A lone tyrosine stands out on this face of the target, the only aromatic ring in a mostly helical patch rich in serines and alanines. The target is ABLE, a de novo designed protein, and its partner here is a 64-residue minibinder. All structures and binding effects that follow are predictions, not measurements, and they may be mistaken.

Target sequence: SVKSEYAEAAAVGQEAVAVFNTMKAAFQNGDKEAVAQYLARLASLYTRHEELLNRILEKARREGNKEAVTLMNEFTATFQTGKSIFNAMVAAFKNGDDDSFESYLQALEKVTAKGETLADQIAKAL

Starting binder sequence: MKFTPKEEAEIEIAVQQAKRLAKSNPDGKVDYEELKKFIKKKRGEEALKFAEVIYKRLNELLKQ

The tyrosine is the target's Y104. In the starting model, the binder's first helix lies across the site, with P5 near target A77, I13 against target I85 and Y104, and R20 beside target D99 and E102. From the second helix, binder R43 donates a hydrogen bond to Y104. Each candidate is made from, and compared with, the parent sequence, meaning the best design so far. All edits are to the binder.

## Candidate 1: position 5

With P5A, computed binding goes down. The proline, near the start of the first helix, rests against target A77, Q80 and T81, and its backbone forms a hydrogen bond with T81. The alanine version cannot be placed reliably on the target. Proline's ring offers a compact nonpolar surface and stiffens the backbone, and alanine probably gives up some of both.

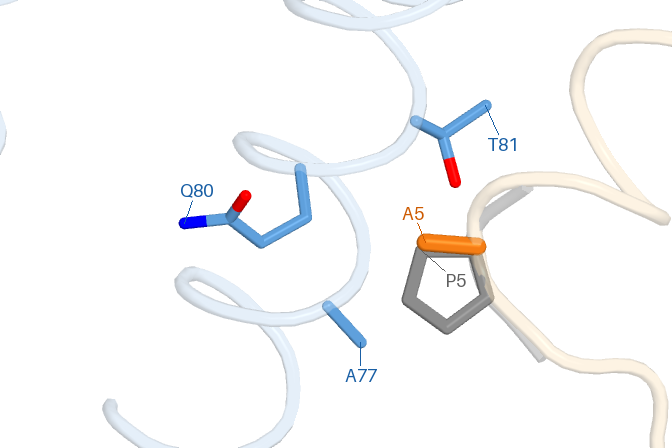
P5A beside target A77, Q80 and T81, with the old side chain in gray, the new one in orange and target residues in blue. Dashes in these pictures mark polar contacts in a single prediction; the description keeps to bonds found in a majority of the models.

## Candidate 2: positions 5, 8 and 17

P5K, E8T and Q17P together send computed binding sharply down. In the parent sequence, P5 and E8 both lean on target T81, while Q17 only grazes target S100, S103 and Y104. No dependable binding geometry emerges for the candidate. A proline in mid-helix removes a backbone hydrogen bond and could distort the binding face, though its effect cannot be separated from the other two.

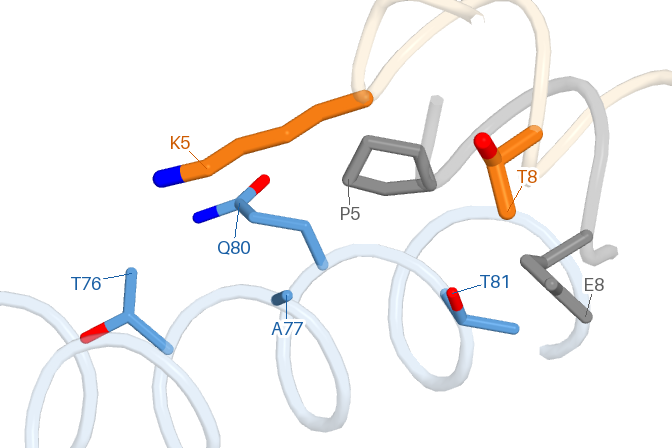
P5K and E8T near target A77, Q80 and T81.

## Candidate 3: positions 8, 12 and 16

Computed binding falls steeply with E8K, E12Q and Q16M. Binder E12 had formed a salt bridge with target K110, Q16 had lain against target S103, Q106 and A107, and E8 against T81. The new complex is too uncertain to read. Neutral glutamine cannot keep a salt bridge, and lysine reverses the charge one turn away, so electrostatics is a plausible contributor.

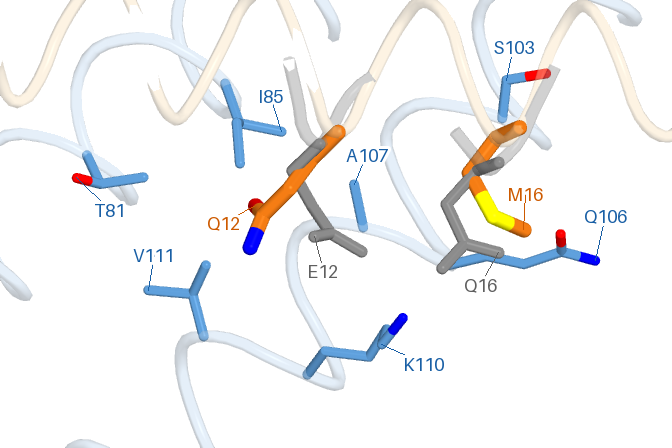
Q16M and E12Q with target S103, Q106, A107 and K110.

## Candidate 4: positions 5, 6 and 12

The edits are P5N, K6N and E12Q, and computed binding goes far down. Binder K6 only brushes target S84, but the other edits remove the proline ring beside T81 and the charge facing K110. Disturbing both places may be why the model finds no settled position for the binder.

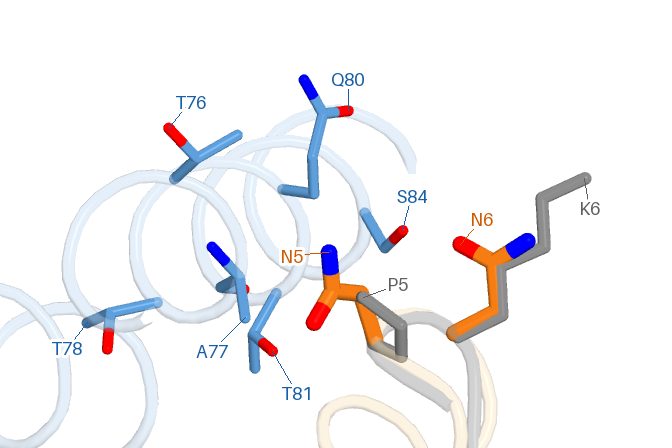
P5N and K6N, laid onto the earlier design's pose, near target A77, Q80, T81 and S84.

## Candidate 5: positions 5 and 12

Pairing P5E with E12D brings a large drop in computed binding, and the placement is again unreliable. Aspartate keeps the negative charge but is one carbon shorter, so it may reach target K110 less easily. Keeping that charge is not enough here, although losing the proline beside target A77 and T81 could account for much of the drop.

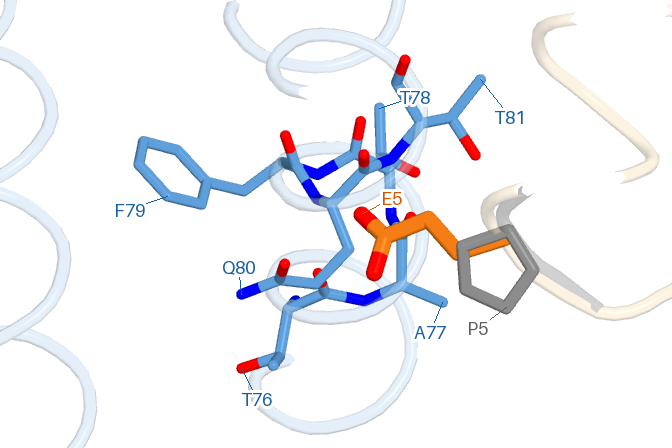
P5E, laid onto the earlier design's pose, among target A77, Q80 and T81.

## Candidate 6: position 6

K6Q leaves computed binding about level. Lysine and glutamine alike make only glancing contact with target S84. This position sits at the rim of the interface, where the positive charge appears to contribute little. The parent sequence keeps K6.

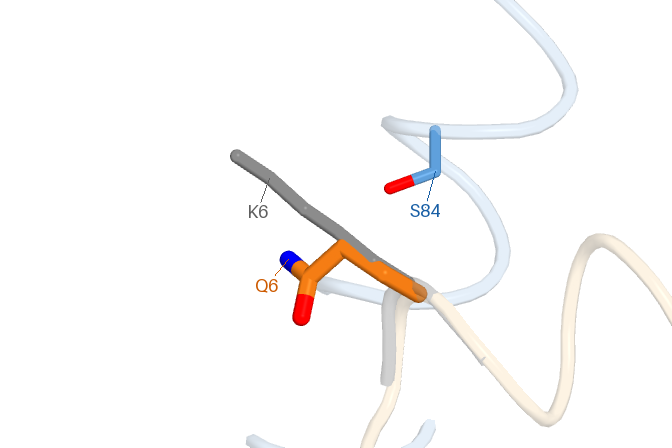
K6Q next to target S84.

## Candidate 7: positions 5 and 20

Under P5Q and R20H, computed binding goes down heavily. The long, positive R20 had made salt bridges with target D99 and E102, which a shorter and mostly neutral histidine is unlikely to reproduce. The proline's fit against A77, Q80 and T81 is given up too. With no trustworthy model of the complex, the cost cannot be divided between them.

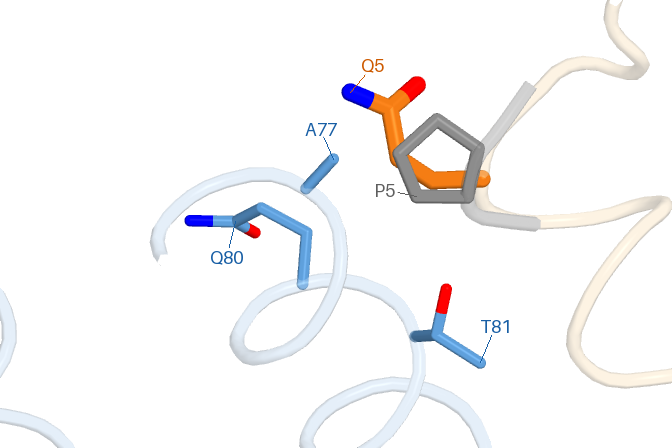
P5Q facing target A77, Q80 and T81.

## Candidate 8: positions 16, 20 and 24

With Q16Y, R20N and S24T, computed binding goes up. Y16 keeps the glutamine's contacts with target S103, Q106 and A107 and extends to K110. A flat ring plausibly suits this surface, since it can cover the small alanine and lie along the lysine's hydrocarbon stem.

N20 trades the salt bridges to target D99 and E102 for a hydrogen bond to S103, so those bridges are dispensable in this combination. Position 24 has no lasting contact before or after. The unedited binder Q17 now hydrogen bonds to target S100 and settles against Y104. No edit can be credited alone, and all three pass into the new parent sequence.

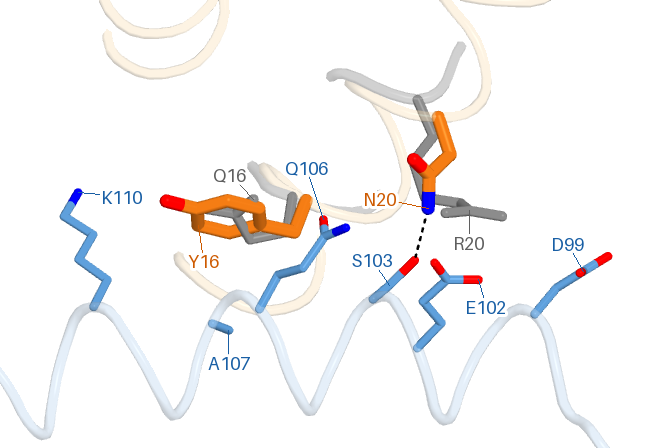
Q16Y and R20N with target D99, E102, S103, Q106, A107 and K110.

## Candidate 9: positions 8 and 9

E8D and A9G take computed binding a long way down. D8 still touches target T81. A9, which sits against target S84 in the current parent sequence, becomes a glycine that only skims T81, S84 and I85. Binder Q17 gains a hydrogen bond to Y104, evidently without making up the loss. Glycine lacks alanine's methyl group, and both new residues favor helices less, so looser packing and a less stable helix are reasonable suspects.

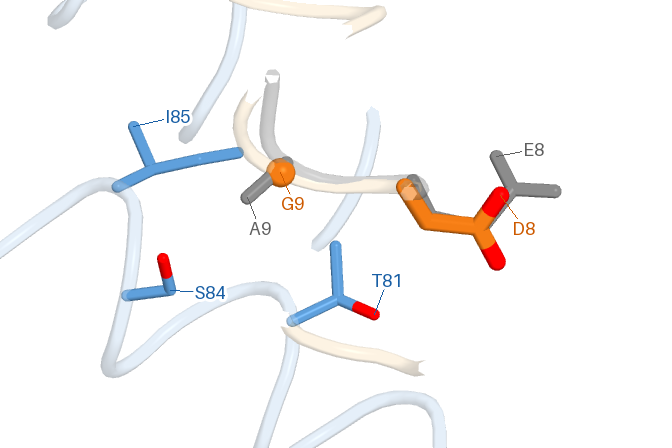
A9G and E8D opposite target T81, S84 and I85.

## Candidate 10: positions 8, 13 and 20

Computed binding drops markedly for E8N, I13V and N20A, and the binder's position becomes uncertain. Each edit shortens a contacting side chain. Valine has less reach toward target I85 and Y104, alanine cannot supply the side-chain hydrogen bond to S103, and asparagine offers T81 a shorter stem. Any or all of these may matter.

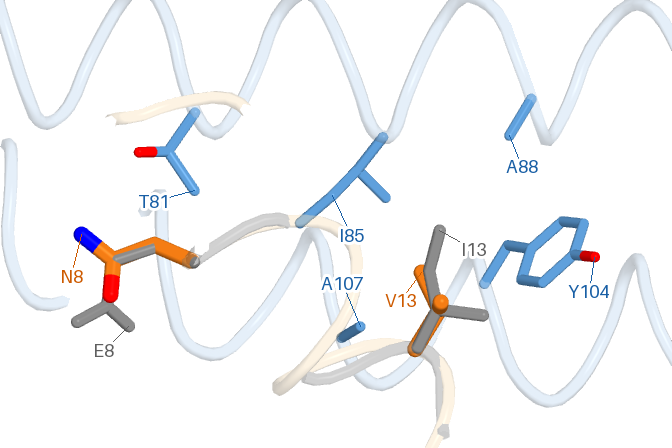
I13V and E8N near target T81, I85 and Y104.

## Candidate 11: positions 16, 17 and 20

Y16H, Q17M and N20W make computed binding much weaker. The original residues together cover the target helix from S100 to K110, with hydrogen bonds from Q17 to S100 and from N20 to S103. The candidate yields no credible arrangement. A smaller ring at 16 may cover less surface, while a bulky tryptophan at 20 may crowd the spot that asparagine fits.

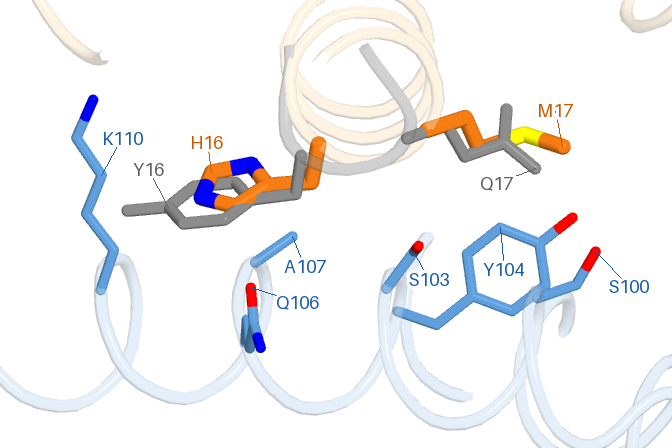
Y16H and Q17M along target S100, S103, Y104, Q106, A107 and K110.

## Candidate 12: position 8

On its own, E8P drives computed binding sharply down. The glutamate had rested on target T81, and the proline version has no well-defined placement. Proline is comfortable at the start of a helix, as at position 5. A turn further in, its missing amide hydrogen and rigid ring probably disrupt the helix that presents the binding residues.

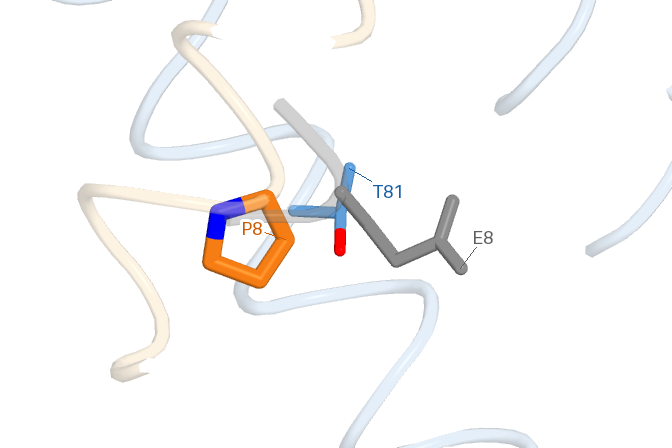
E8P beside target T81.

## Candidate 13: positions 5, 8 and 16

Combining P5A, E8V and Y16R lowers computed binding greatly. Both P5 and E8 had touched target T81, and Y16 had spanned S103 to K110. Arginine would bring a positive charge close to target K110, and P5A has already been unfavorable alone. These are only likely causes, because the modelled complex is unreliable.

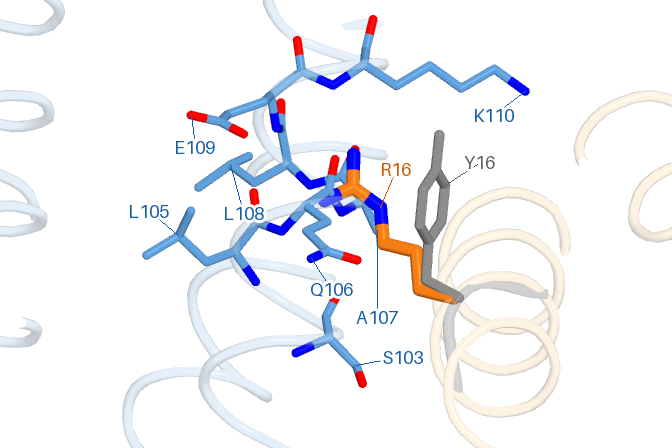
Y16R, laid onto the earlier design's pose, near target S103, Q106, A107 and K110.

## Candidate 14: positions 8, 12 and 16

For E8W, E12Q and Y16S, computed binding goes down by a wide margin. In the parent sequence, target K110 meets both the charge of E12 and the ring of Y16, and this candidate removes both. It also puts a large indole where E8 met T81. No convincing geometry results, so the share of each edit is unknown.

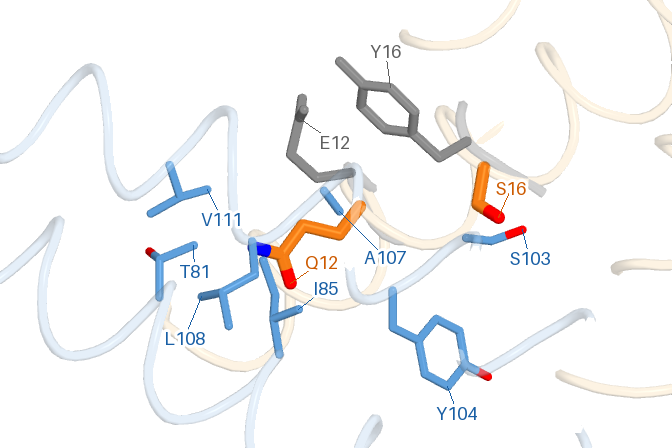
Y16S and E12Q, laid onto the earlier design's pose, with target S103, Y104, A107 and V111.

## Candidate 15: positions 13 and 16

After I13L and Y16H, computed binding goes down. L13 still meets target I85 and Y104, H16 still meets S103, Q106, A107 and K110, and binder Q17 adds a hydrogen bond to Y104. The contacts do not explain the decline. Leucine's different branching or histidine's smaller, more polar ring may fit the same neighbors less closely.

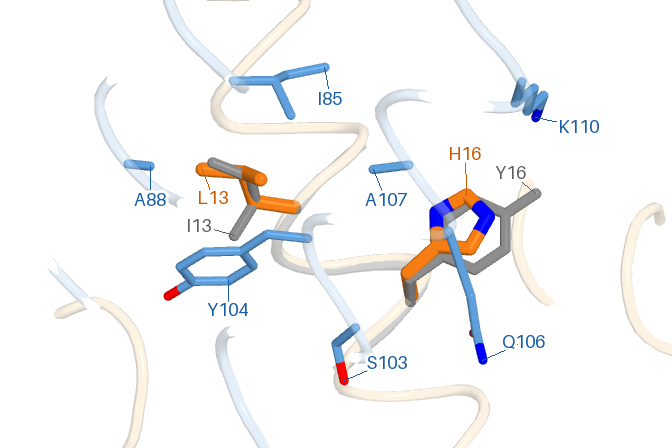
Y16H and I13L against target I85, S103, Y104, Q106, A107 and K110.

## Candidate 16: positions 5 and 42

P5L with K42Q produces a steep fall in computed binding, and the model no longer places the binder with any assurance. K42, on the second helix, had only fleeting contact with target S100. Leucine is nonpolar like proline but lacks its compact, rigid shape, which may be what the surface at target A77, Q80 and T81 suits. A cost from losing the lysine remains possible.

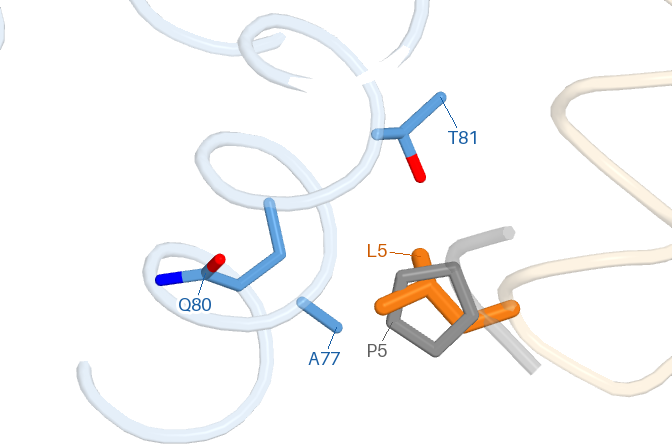
P5L by target A77, Q80 and T81.

## Candidate 17: positions 17 and 19

Q17L and K19L move computed binding up. Position 17 gives up its hydrogen bond to target S100 and now fits against S100, S103 and Y104. Leucine plausibly suits the tyrosine ring and avoids the cost of burying a polar amide. Position 19 makes no persistent target contact in either form, so any contribution from it is probably indirect.

Elsewhere, binder A9 comes against target T81, and binder K42 gains a salt bridge to D97 and a hydrogen bond to S100. Both edits join the parent sequence, with their separate effects unresolved.

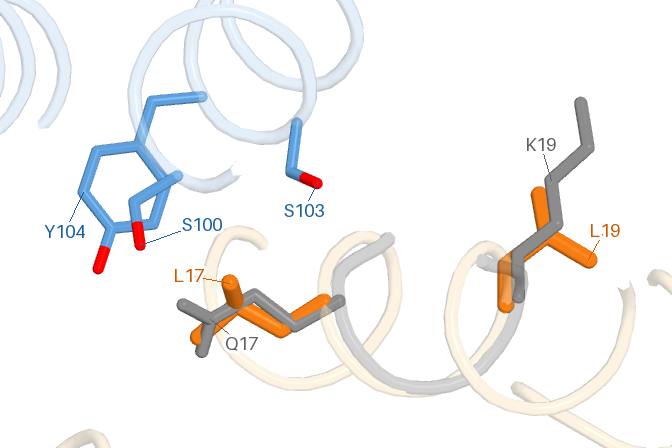
Q17L and K19L, shown with target S100, S103 and Y104.

## Candidate 18: position 13

With I13M alone, computed binding goes up. Methionine keeps the contacts with target I85 and Y104 and also reaches A88. Its longer, unbranched side chain probably fills this nonpolar patch better than isoleucine does. Binder A9 now touches I85, while P5 loses its packing against T81 but keeps the backbone hydrogen bond. The edit is retained.

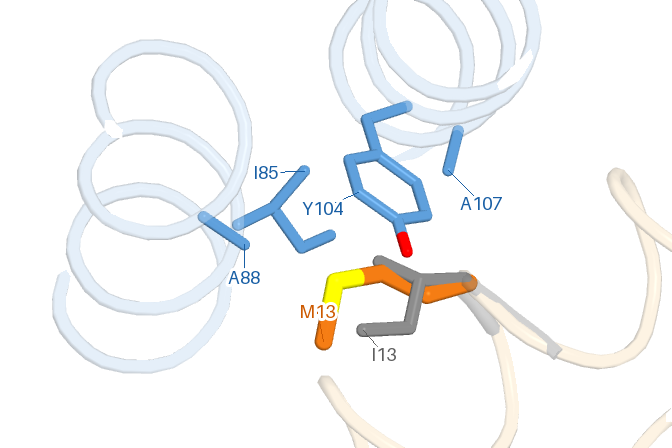
I13M among target I85, A88, Y104 and A107.

## What the predictions favor

Candidate 18 is the best design overall, with computed binding far above that of the start. It carries I13M, Q16Y, Q17L, K19L, R20N and S24T.

Final binder sequence: MKFTPKEEAEIEMAVYLALNLAKTNPDGKVDYEELKKFIKKKRGEEALKFAEVIYKRLNELLKQ

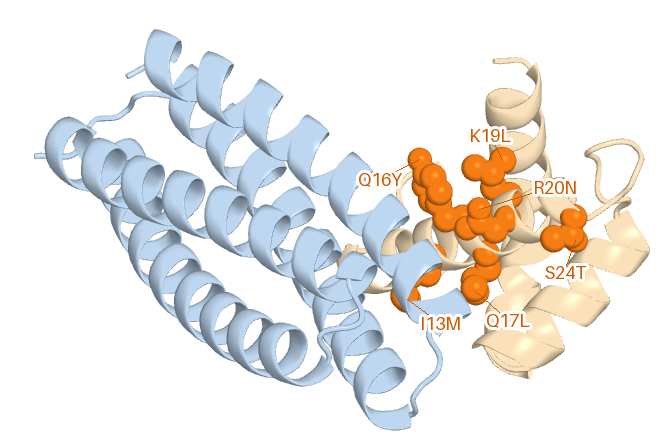
The whole final complex, with the target in pale blue, the binder in pale orange and side chains that differ from the start as orange spheres.

The predictions favor nonpolar side chains around target Y104: a long, flexible methionine at binder position 13, reaching I85 and A88, and leucine at 17. Beside them, they favor tyrosine at 16, spread over target S103, Q106, A107 and K110. Of these edits, only the methionine is tested alone.

Near target T81, the preferred binder residues are proline at 5, glutamate at 8 and a small alanine at 9. Polar contacts complete the modelled interface: binder E12 pairs with target K110, N20 hydrogen bonds to S103 and Q106, K42 meets D97 and S100, and R43 bonds to Y104. Position 6 tolerates glutamine as well as lysine.

The clearest things to avoid are replacing P5 and putting proline further into the first helix. On the weaker evidence of combined edits, the predictions also argue against glycine at 9, neutralizing or shortening E12, and exchanging Y16 for a smaller or positively charged side chain.